# A nanobody against an EthD domain-containing protein

The surface covered by this nanobody was a largely helical patch on an EthD domain-containing protein from Burkholderiales. It combined nonpolar side chains with exposed glutamates, and a loop ran along one edge. All structures and binding effects described here came from computation rather than measurement.

Target sequence: MFKIIYCIRKKAGLTREQFLSHWLGVHGPIVVENQAVLRIARYVQTAPLEHDFSARVERRGVLDPAYDGVAELYWADETDFRHAFADGEALRIQKILADDERNFVDHAGSARWISREIVAVPCAPTR

Starting nanobody: QVQLVESGGGLVQPGRSLRLSCAASGYIFKFFALAWYRQAPGKQRELVASILANGYTKYADSVKGRFTISRDNGKNTVYLQMNSLKPEDTAVYYCNVYGTDYWGQGTQVTVSS

This is the structural model for those sequences.
Amino acid sequence: MFKIIYCIRKKAGLTREQFLSHWLGVHGPIVVENQAVLRIARYVQTAPLEHDFSARVERRGVLDPAYDGVAELYWADETDFRHAFADGEALRIQKILADDERNFVDHAGSARWISREIVAVPCAPTR
Amino acid sequence: QVQLVESGGGLVQPGRSLRLSCAASGYIFKFFALAWYRQAPGKQRELVASILANGYTKYADSVKGRFTISRDNGKNTVYLQMNSLKPEDTAVYYCNVYGTDYWGQGTQVTVSS
């Protein structure tokens, strides 16, 4: 599978609640509604939890500010990936998504890249 | 884990009103877009209304002007106010976290004389 990882820092001046409300509740729906045009096979939004173990887990990392979320976008193959970045309608949707990001993303503080997964420990089968 | 429980369905006469409620349990209700779907016997499930986290709403053409979706984040609840009910509104109504596979069990609405 082709994959984009998008590590997101929230736009300055937003609270965590404002960021999550827009990212999960406004931006995410746009991606879902246009999944077929973009040929996305899987879309995952991962947000940090408020957890009593957070400080313990975070002791290994010193990123200030930390990322506020991670998006993962998957395509079944390179053909579907290339379609998302070449097809006229797909490009129009990507512009809508990019413009919406101006409401909640600090682009200078965020990073995204093309990647692949190496599965070292597979998921157990669900019964 | 998000759980959704619908209530407020029932049997009503044409032209009357019902208000459906969907109580959510789980930790981030207020951040999600929420939706009501319905499924009549022998038909595919269809989107009735959606409400984004910022309050923006959308409606199926068949219910515009008659149905109103709203949310109360303090109560973790989404509502569907259904006015001027018609027999063709008869269906099981489902609450959904929009764009996800999180569904309630459904509540039956029957509109008949």
């Amino acid at each position: 599978m082709f994959k984009i990882i998008y590590c997101i820092r929230k736009k300055a001046g937003l609270t965590r609640e404002q960021f999550l409300s827009h990212w999960l509740g406004v931006h995410g729906p746009i991606v879902v509604e246009n999944q077929a045009v973009l040929r996305i096979a899987r879309y995952v939004q991962t947000a940090p939890l408020e957890h009593d173990f957070s400080a313990r887990v975070e002791r290994r990392g010193v990123l200030d500010p930390a990322y506020d979320g991670v998006a993962e976008l998957y395509w079944a193959d390179e053909t579907d990936f290339r379609h998302a970045f070449a097809d006229g309608e797909a490009l129009r949707i990507q512009k809508i998504l990019a413009d919406d990001e101006r409401n909640f993303v600090d682009h200078a503080g965020s990073a995204r890249w093309i990647s692949r997964e190496i599965v070292a420990v597979p998921c157990a089968p669900t019964r | 884990q998000v759980q959704l429980v619908e209530s407020g369905g029932g049997l009503v006469q044409p032209g009357r009103s019902l208000r459906l409620s969907c109580a959510a349990s789980g930790y981030i209700f207020k951040f999600f877009a929420l939706a009501w779907y319905r499924q009549a016997p022998g038909k595919q499930r269809e989107l009735v209304a959606s409400i984004l986290a910022n309050g923006y709403t959308k409606y199926a053409d068949s219910v515009k002007g008659r149905f109103t979706i709203s949310r109360d984040n303090g109560k973790n609840t989404v509502y569907l106010q259904m006015n001027s009910l018609k027999p063709e509104d008869t269906a099981v109504y489902y609450c959904n976290v929009y764009g996800t596979d999180y569904w309630g069990q459904g509540t039956q609405v029957t509109v008949s004389s």

Residues are numbered sequentially along each chain, not by an antibody convention.

In the starting model, the binder's CDR1 loop laid F31 against target E17, L20, S21 and L24. Nearby, binder F32 also touched L24, Y27 rested on target L49, and K30 formed a salt bridge with target E17. In CDR2, L52, A53 and N54 covered target S21, G25, V26 and P29, while K58 paired with target E33. From CDR3, Y98 packed against target P29 and E33 and hydrogen-bonded to the latter.

## Y56T and G99A

Binder Y56, in CDR2, had no lasting contact with the target, and G99, in CDR3, only grazed target V32. The interaction between the target and the Y56T/G99A variant was predicted to benefit, and it became the best design so far.

T56 made no steady contact either, but A99 packed against V32. The added methyl group may have filled a small gap and stiffened the loop, although neither change was tested alone. Both were carried forward.

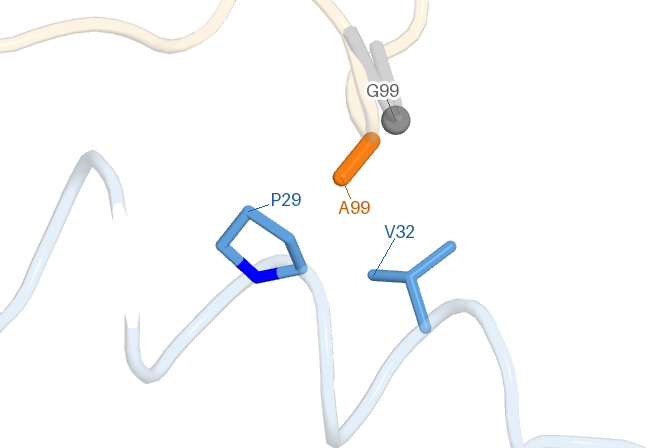
G99A near target P29 and V32, with the old side chain in gray, the new one in orange and the target's residues in blue. Here and below, any dashes link polar atoms that lie close in one sampled model; the text follows the consensus of the predictions, so the two can differ.

## F31Y

Binder F31 packed against target E17, L20 and S21, and its backbone hydrogen-bonded to that of target G25. When F31Y was introduced into the best design so far, predicted binding declined.

The variant had no reliable bound pose. Tyrosine adds only a hydroxyl, so the ring may have sat too snugly to accommodate a polar tip. F31 was retained.

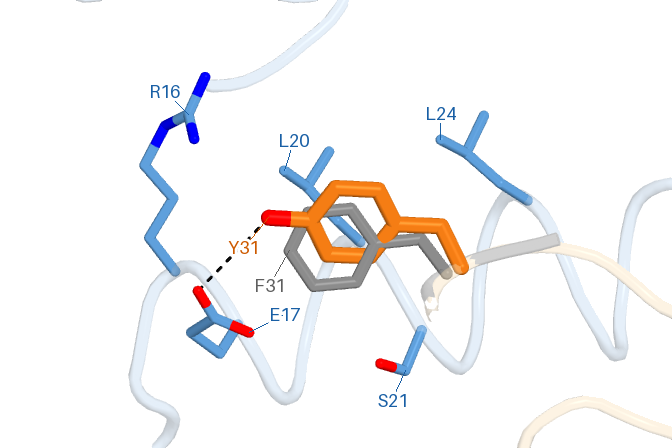
F31Y beside target R16, E17, L20, S21 and L24.

## F31T and A53Q

This variant replaced the same CDR1 ring along with A53 in CDR2, which lay against target G25 and shared a backbone hydrogen bond with it. With F31T and A53Q, the complex was expected to be much less stable.

No dependable pose emerged, and the pair was dropped. Threonine cannot cover the area of a phenyl ring, and glutamine may have been too long for the space beside G25. Either could have been responsible.

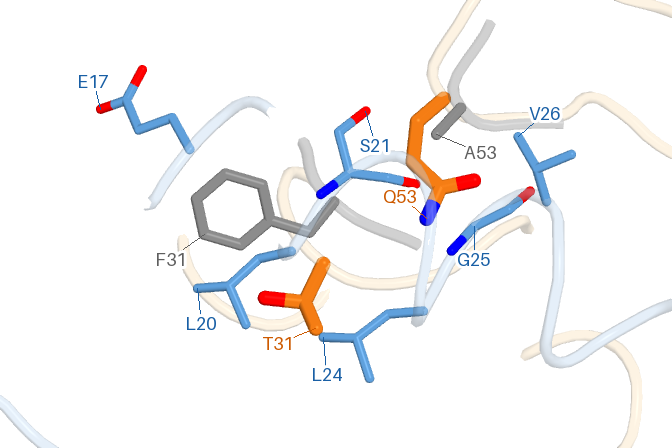
F31T and A53Q, laid onto the earlier design's pose, with target E17, L20, S21, L24, G25 and V26.

## A33Y

Binder A33, in CDR1, packed against target G25. For the A33Y variant, the modelled interface bound far worse.

Its placement on the target was uncertain. Because glycine has no side chain, a partner can approach its backbone closely, and a tyrosine probably could not fit where a methyl group had. Alanine stayed.

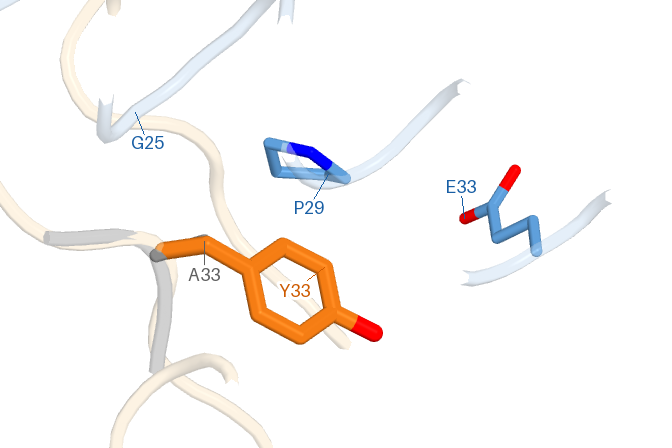
A33Y near target G25, P29 and E33.

## F31Y and A53G

Here the ring against target E17, L20 and S21 gained a hydroxyl, while binder A53 lost the methyl group beside target G25. Versus the best design so far, the F31Y/A53G variant was predicted to be much the weaker binder.

It yielded no trustworthy pose and was set aside. F31Y had already been unfavorable alone, and any room or flexibility provided by glycine apparently did not compensate.

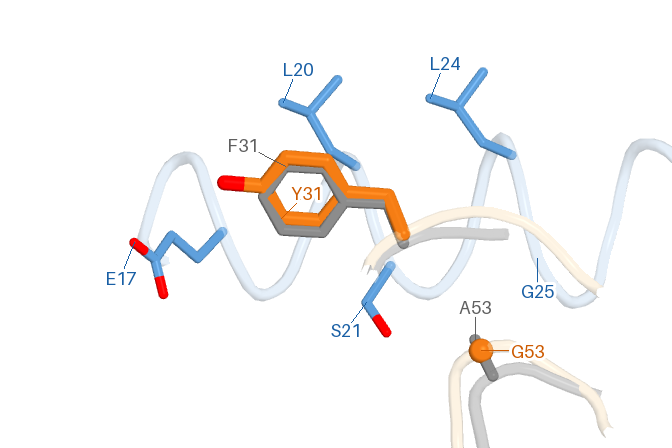
F31Y and A53G with target E17, L20, S21, L24 and G25.

## A33Q

Glutamine, slimmer and more flexible than tyrosine, next replaced the binder alanine facing target G25. Carrying A33Q, the binder formed a computed interaction far weaker than that of the best design so far.

The pose was again unresolved, and the change was discarded. That an aromatic and a flexible polar residue both fared badly suggested a limit on size.

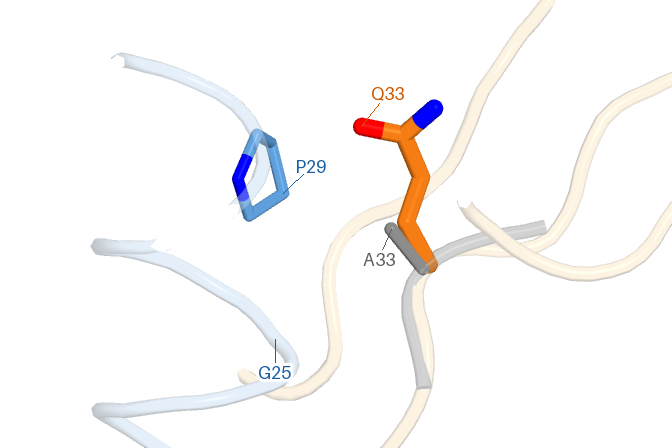
A33Q beside target G25 and P29.

## L52V and A53S

In CDR2, L52 packed against target P29, and A53 met target G25 through both packing and a backbone hydrogen bond. The interaction between the target and the L52V/A53S variant was predicted to suffer greatly.

No convincing pose was found. Valine may have fallen short of the proline, or serine may have put a hydroxyl where it had no partner. Their effects could not be separated, and neither was kept.

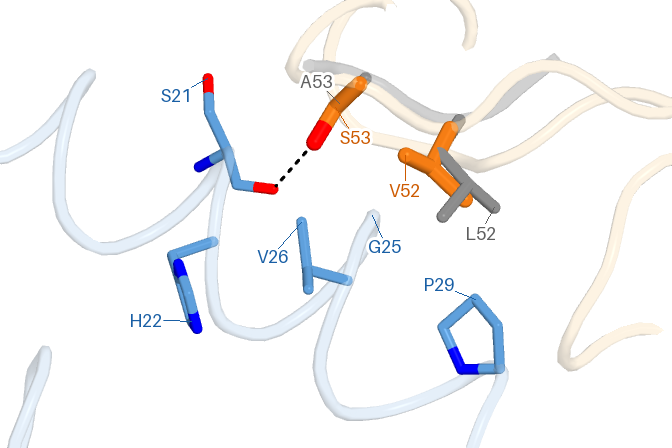
L52V and A53S near target S21, H22, G25, V26 and P29.

## F32L and A53G

Binder F32 rested on target L24, while binder A53 lay against target G25. When F32L and A53G were introduced, predicted binding held about steady, and the best design so far stayed in place.

L32 still packed on L24, and G53 kept the backbone hydrogen bond, which needs no side chain. Elsewhere, the salt bridge from binder K58 to target E33 disappeared. Neither the ring at binder position 32 nor the methyl at 53 seemed essential, which pointed to F31Y as the main liability in the earlier F31Y/A53G pair.

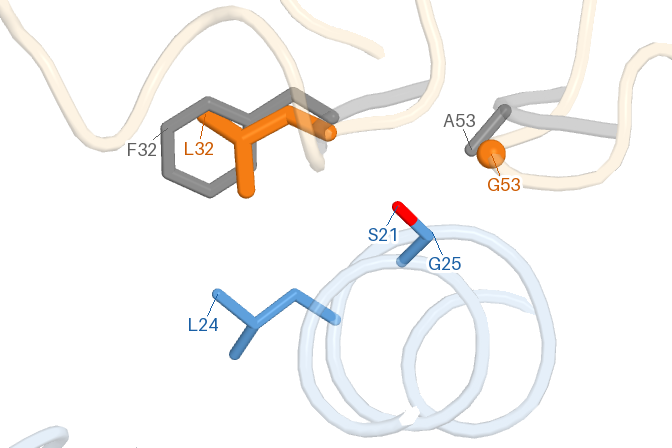
F32L and A53G with target S21, L24 and G25.

## F31N and A99Y

Binder F31 covered target E17, L20 and S21, and binder A99 touched target V32. With F31N and A99Y, the complex was expected to be far less stable.

The variant could not be placed with confidence and was not pursued. Asparagine removed a broad nonpolar face, while tyrosine may have crowded a site that had accommodated glycine and alanine. The cost of each remained unknown.

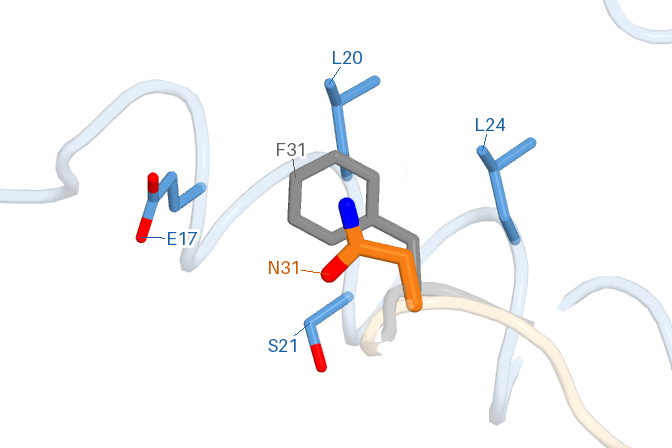
F31N, laid onto the earlier design's pose, with target E17, L20, S21 and L24.

## K58N

Binder K58, in CDR2, formed a salt bridge with target E33. For the K58N variant, the interface was computed to bind far worse.

No reliable pose remained, so lysine was retained. Asparagine is shorter and uncharged, and would complement a glutamate less well. Yet F32L/A53G had lost the same bridge with little effect, so that contact alone did not explain the result.

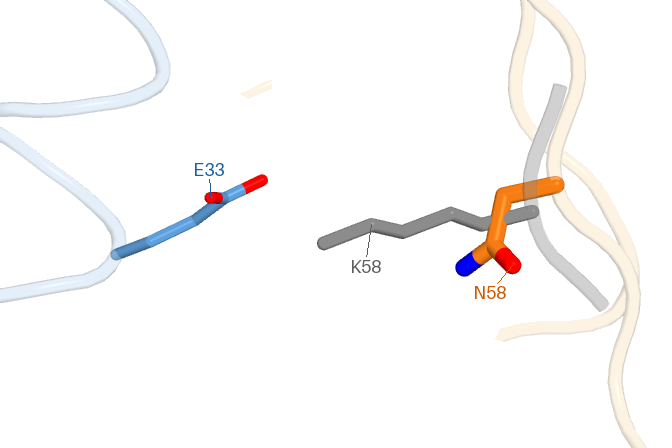
K58N near target E33.

## F31M and A33L

Two nonpolar replacements were combined in CDR1, at F31, which covered target E17, L20 and S21, and at A33, which faced target G25. Versus the best design so far, the F31M/A33L variant was predicted to be a far weaker binder.

It lacked a credible pose and was abandoned. Hydrophobicity was apparently not enough: methionine lacks the flat face of phenylalanine, and leucine is much bulkier than alanine. Either mismatch could have mattered.

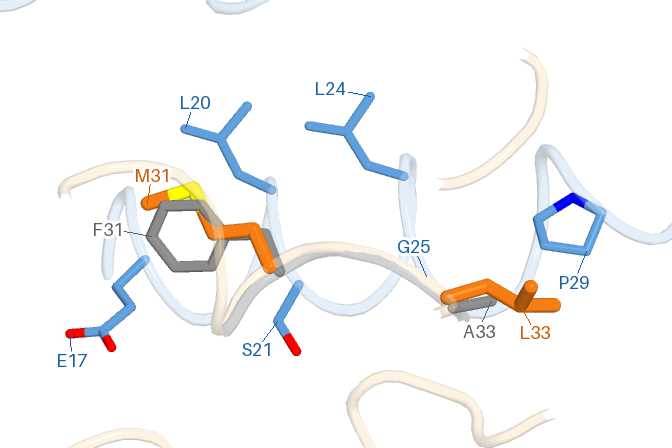
F31M and A33L with target E17, L20, S21, L24, G25 and P29.

## F32N

A small polar side chain replaced binder F32, whose ring lay on target L24. Carrying F32N, the binder formed a predicted interaction that roughly matched that of the best design so far.

N32 only brushed target L24 and G25. As with the leucine variant, the result suggested that this ring contributed little. The change offered no clear gain and was not adopted.

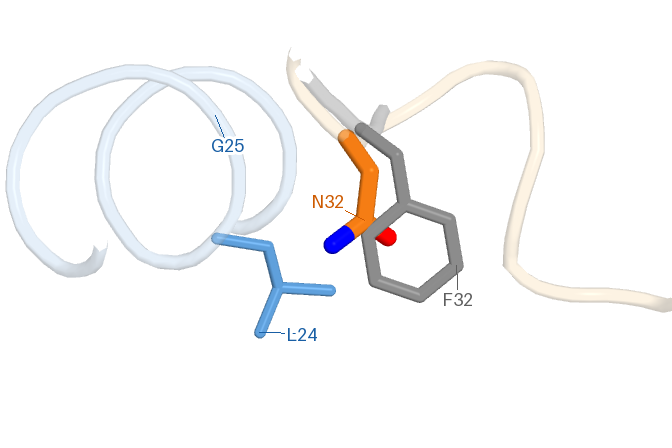
F32N beside target L24 and G25.

## I28F

Binder I28, in CDR1, made no persistent contact with the target. The interaction between the target and the I28F variant was predicted to benefit, making it the best design so far.

F28 packed against A47 and L49 in the target's loop. The longer, broader side chain probably buried nonpolar surface that isoleucine had left uncovered. It was carried forward.

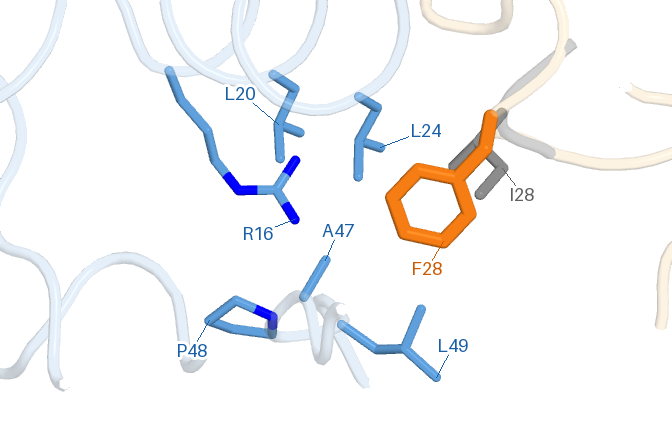
I28F with target R16, L20, L24, A47, P48 and L49.

## F28L and F31Y

Binder F28 now lay on target A47 and L49, while F31 packed against target E17, L20, S21 and L24. When F28L and F31Y were introduced, modelled binding declined sharply.

There was no dependable pose, and both phenylalanines stayed. Leucine may have reached the loop less well, but F31Y had been unfavorable before, so this pair said little about leucine itself.

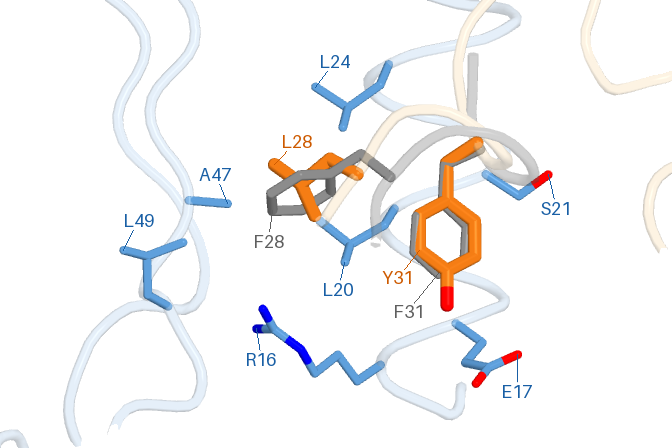
F28L and F31Y among target R16, E17, L20, S21, L24, A47 and L49.

## K30H

Binder K30, in CDR1, formed a salt bridge with target E17. With K30H, the complex was expected to be much less stable.

The bound arrangement became uncertain. Histidine is shorter than lysine and mostly neutral at physiological pH, so it probably could not maintain the charge pair. Lysine was kept.

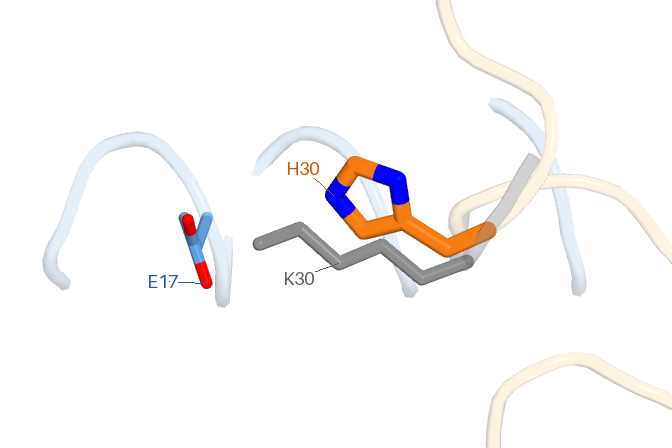
K30H near target E17.

## F31Y in the F28 background

This variant left binder F28 intact and changed only F31, the ring against target E17, L20, S21 and L24. For the F31Y variant, the interface was predicted to bind far worse.

Once more no pose was well defined, and F31 remained. The added contact with the target's loop did not rescue tyrosine, supporting the inference of a close fit around the ring. This change alone could also have accounted for the F28L/F31Y result.

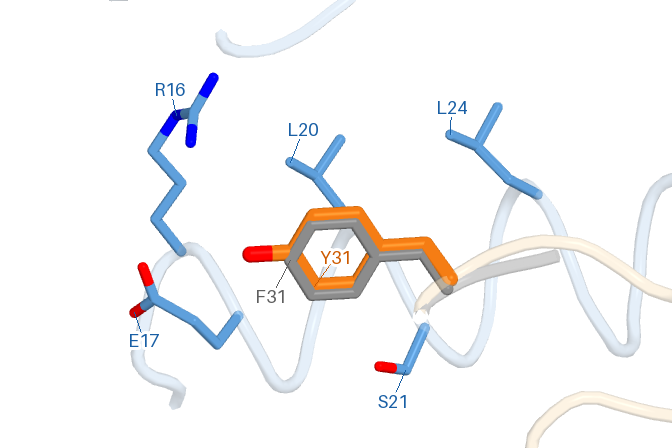
F31Y in the F28 background, with target R16, E17, L20, S21 and L24.

## L52S

Binder L52, in CDR2, packed against target P29. Versus the best design so far, the L52S variant was computed to be much the weaker binder.

It had no convincing pose and was dropped. Serine is small and polar, a poor partner for a proline ring. Together with L52V/A53S, this suggested a need for leucine's nonpolar bulk, either against the target or in supporting the binder's own loop.

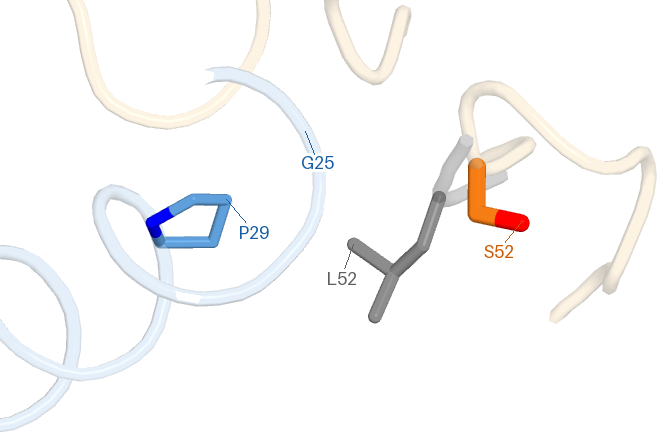
L52S beside target G25 and P29.

## T100Y

Binder T100, in CDR3, had no steady contact with the target. Carrying T100Y, the binder formed a predicted interaction stronger than that of the best design so far, and the change was carried forward.

Y100 packed on target G28 and P29 and hydrogen-bonded to target Q45 and the backbone of target L24. Tyrosine probably suited this site because its ring could lie on the helix while its hydroxyl reached polar partners.

The wider interface also shifted. Binder Y27 gained packing on target L49, whereas binder L52 lost contact with P29 and A53 lost its packing and hydrogen bond with G25. The new contacts apparently outweighed these losses.

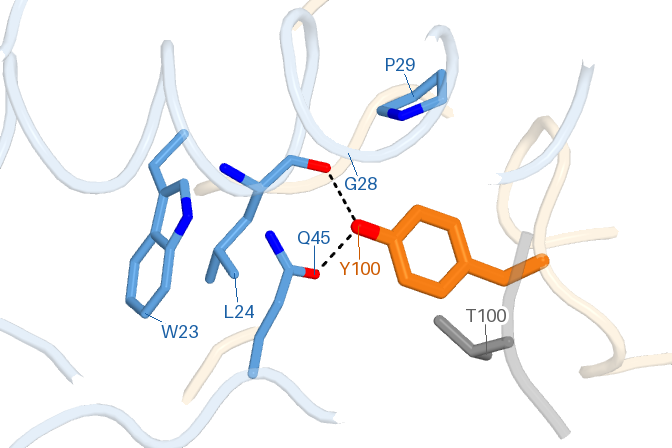
T100Y with target W23, L24, G28, P29 and Q45.

## F28P

Binder F28 by now packed against target L24 as well as A47 and L49. The interaction between the target and the F28P variant was predicted to suffer severely.

P28 made no lasting contact. Binder Y27 lost its hydrogen bond to target R16 and its packing on L49, and Y100 came away from target G28, although binder A53 regained packing on G25. Proline removed the aromatic ring and restricted the backbone, which probably disturbed the neighboring residues too. F28 was retained.

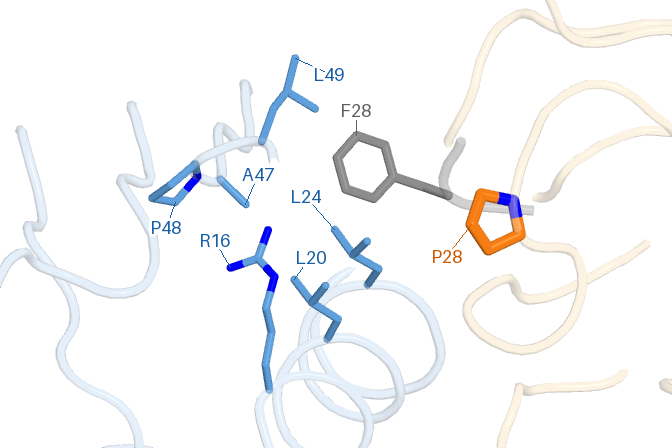
F28P with target R16, L20, L24, A47, P48 and L49.

## The resulting design

The best design overall carried I28F, Y56T, G99A and T100Y. It was predicted to bind far better than the starting nanobody, although confidence in its modelled interface was only moderate.

Final nanobody: QVQLVESGGGLVQPGRSLRLSCAASGYFFKFFALAWYRQAPGKQRELVASILANGTTKYADSVKGRFTISRDNGKNTVYLQMNSLKPEDTAVYYCNVYAYDYWGQGTQVTVSS

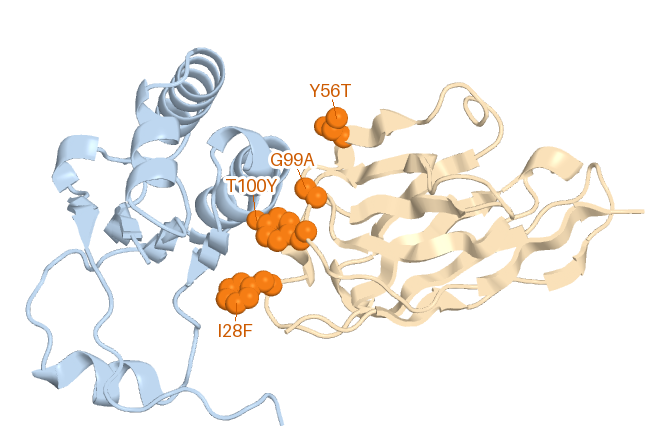
The final complex, with the target in pale blue, the binder in pale orange and the side chains that differ from the start as orange spheres.

## What this target wants from a binder

The predictions favored an interface carried by CDR1 and CDR3, with aromatic side chains at distinct sites. Phenylalanine suited binder position 31, against target E17, L20, S21 and L24, and position 28, against target L24, A47 and L49. Tyrosine suited sites that offered both packing and hydrogen bonds: binder Y100 reached target L24, G28, P29 and Q45, and Y98 met target P29 and E33. Binder Y27 likewise engaged target R16, L49 and E50, although neither it nor Y98 was varied.

Around these rings, the models favored lysine at binder position 30 to pair with target E17, and alanine at 33 to fit against target G25. Alanine at 99, which finally rested on target P29, was favored only as part of a pair. Binder L52 and K58 appeared worth keeping, though neither had a steady contact in the final model, while position 32 tolerated leucine and asparagine.

The predictions argued against replacing binder F31, even with tyrosine, and against bulk at 33, proline at 28, serine at 52, or loss of the lysine at 30 or 58.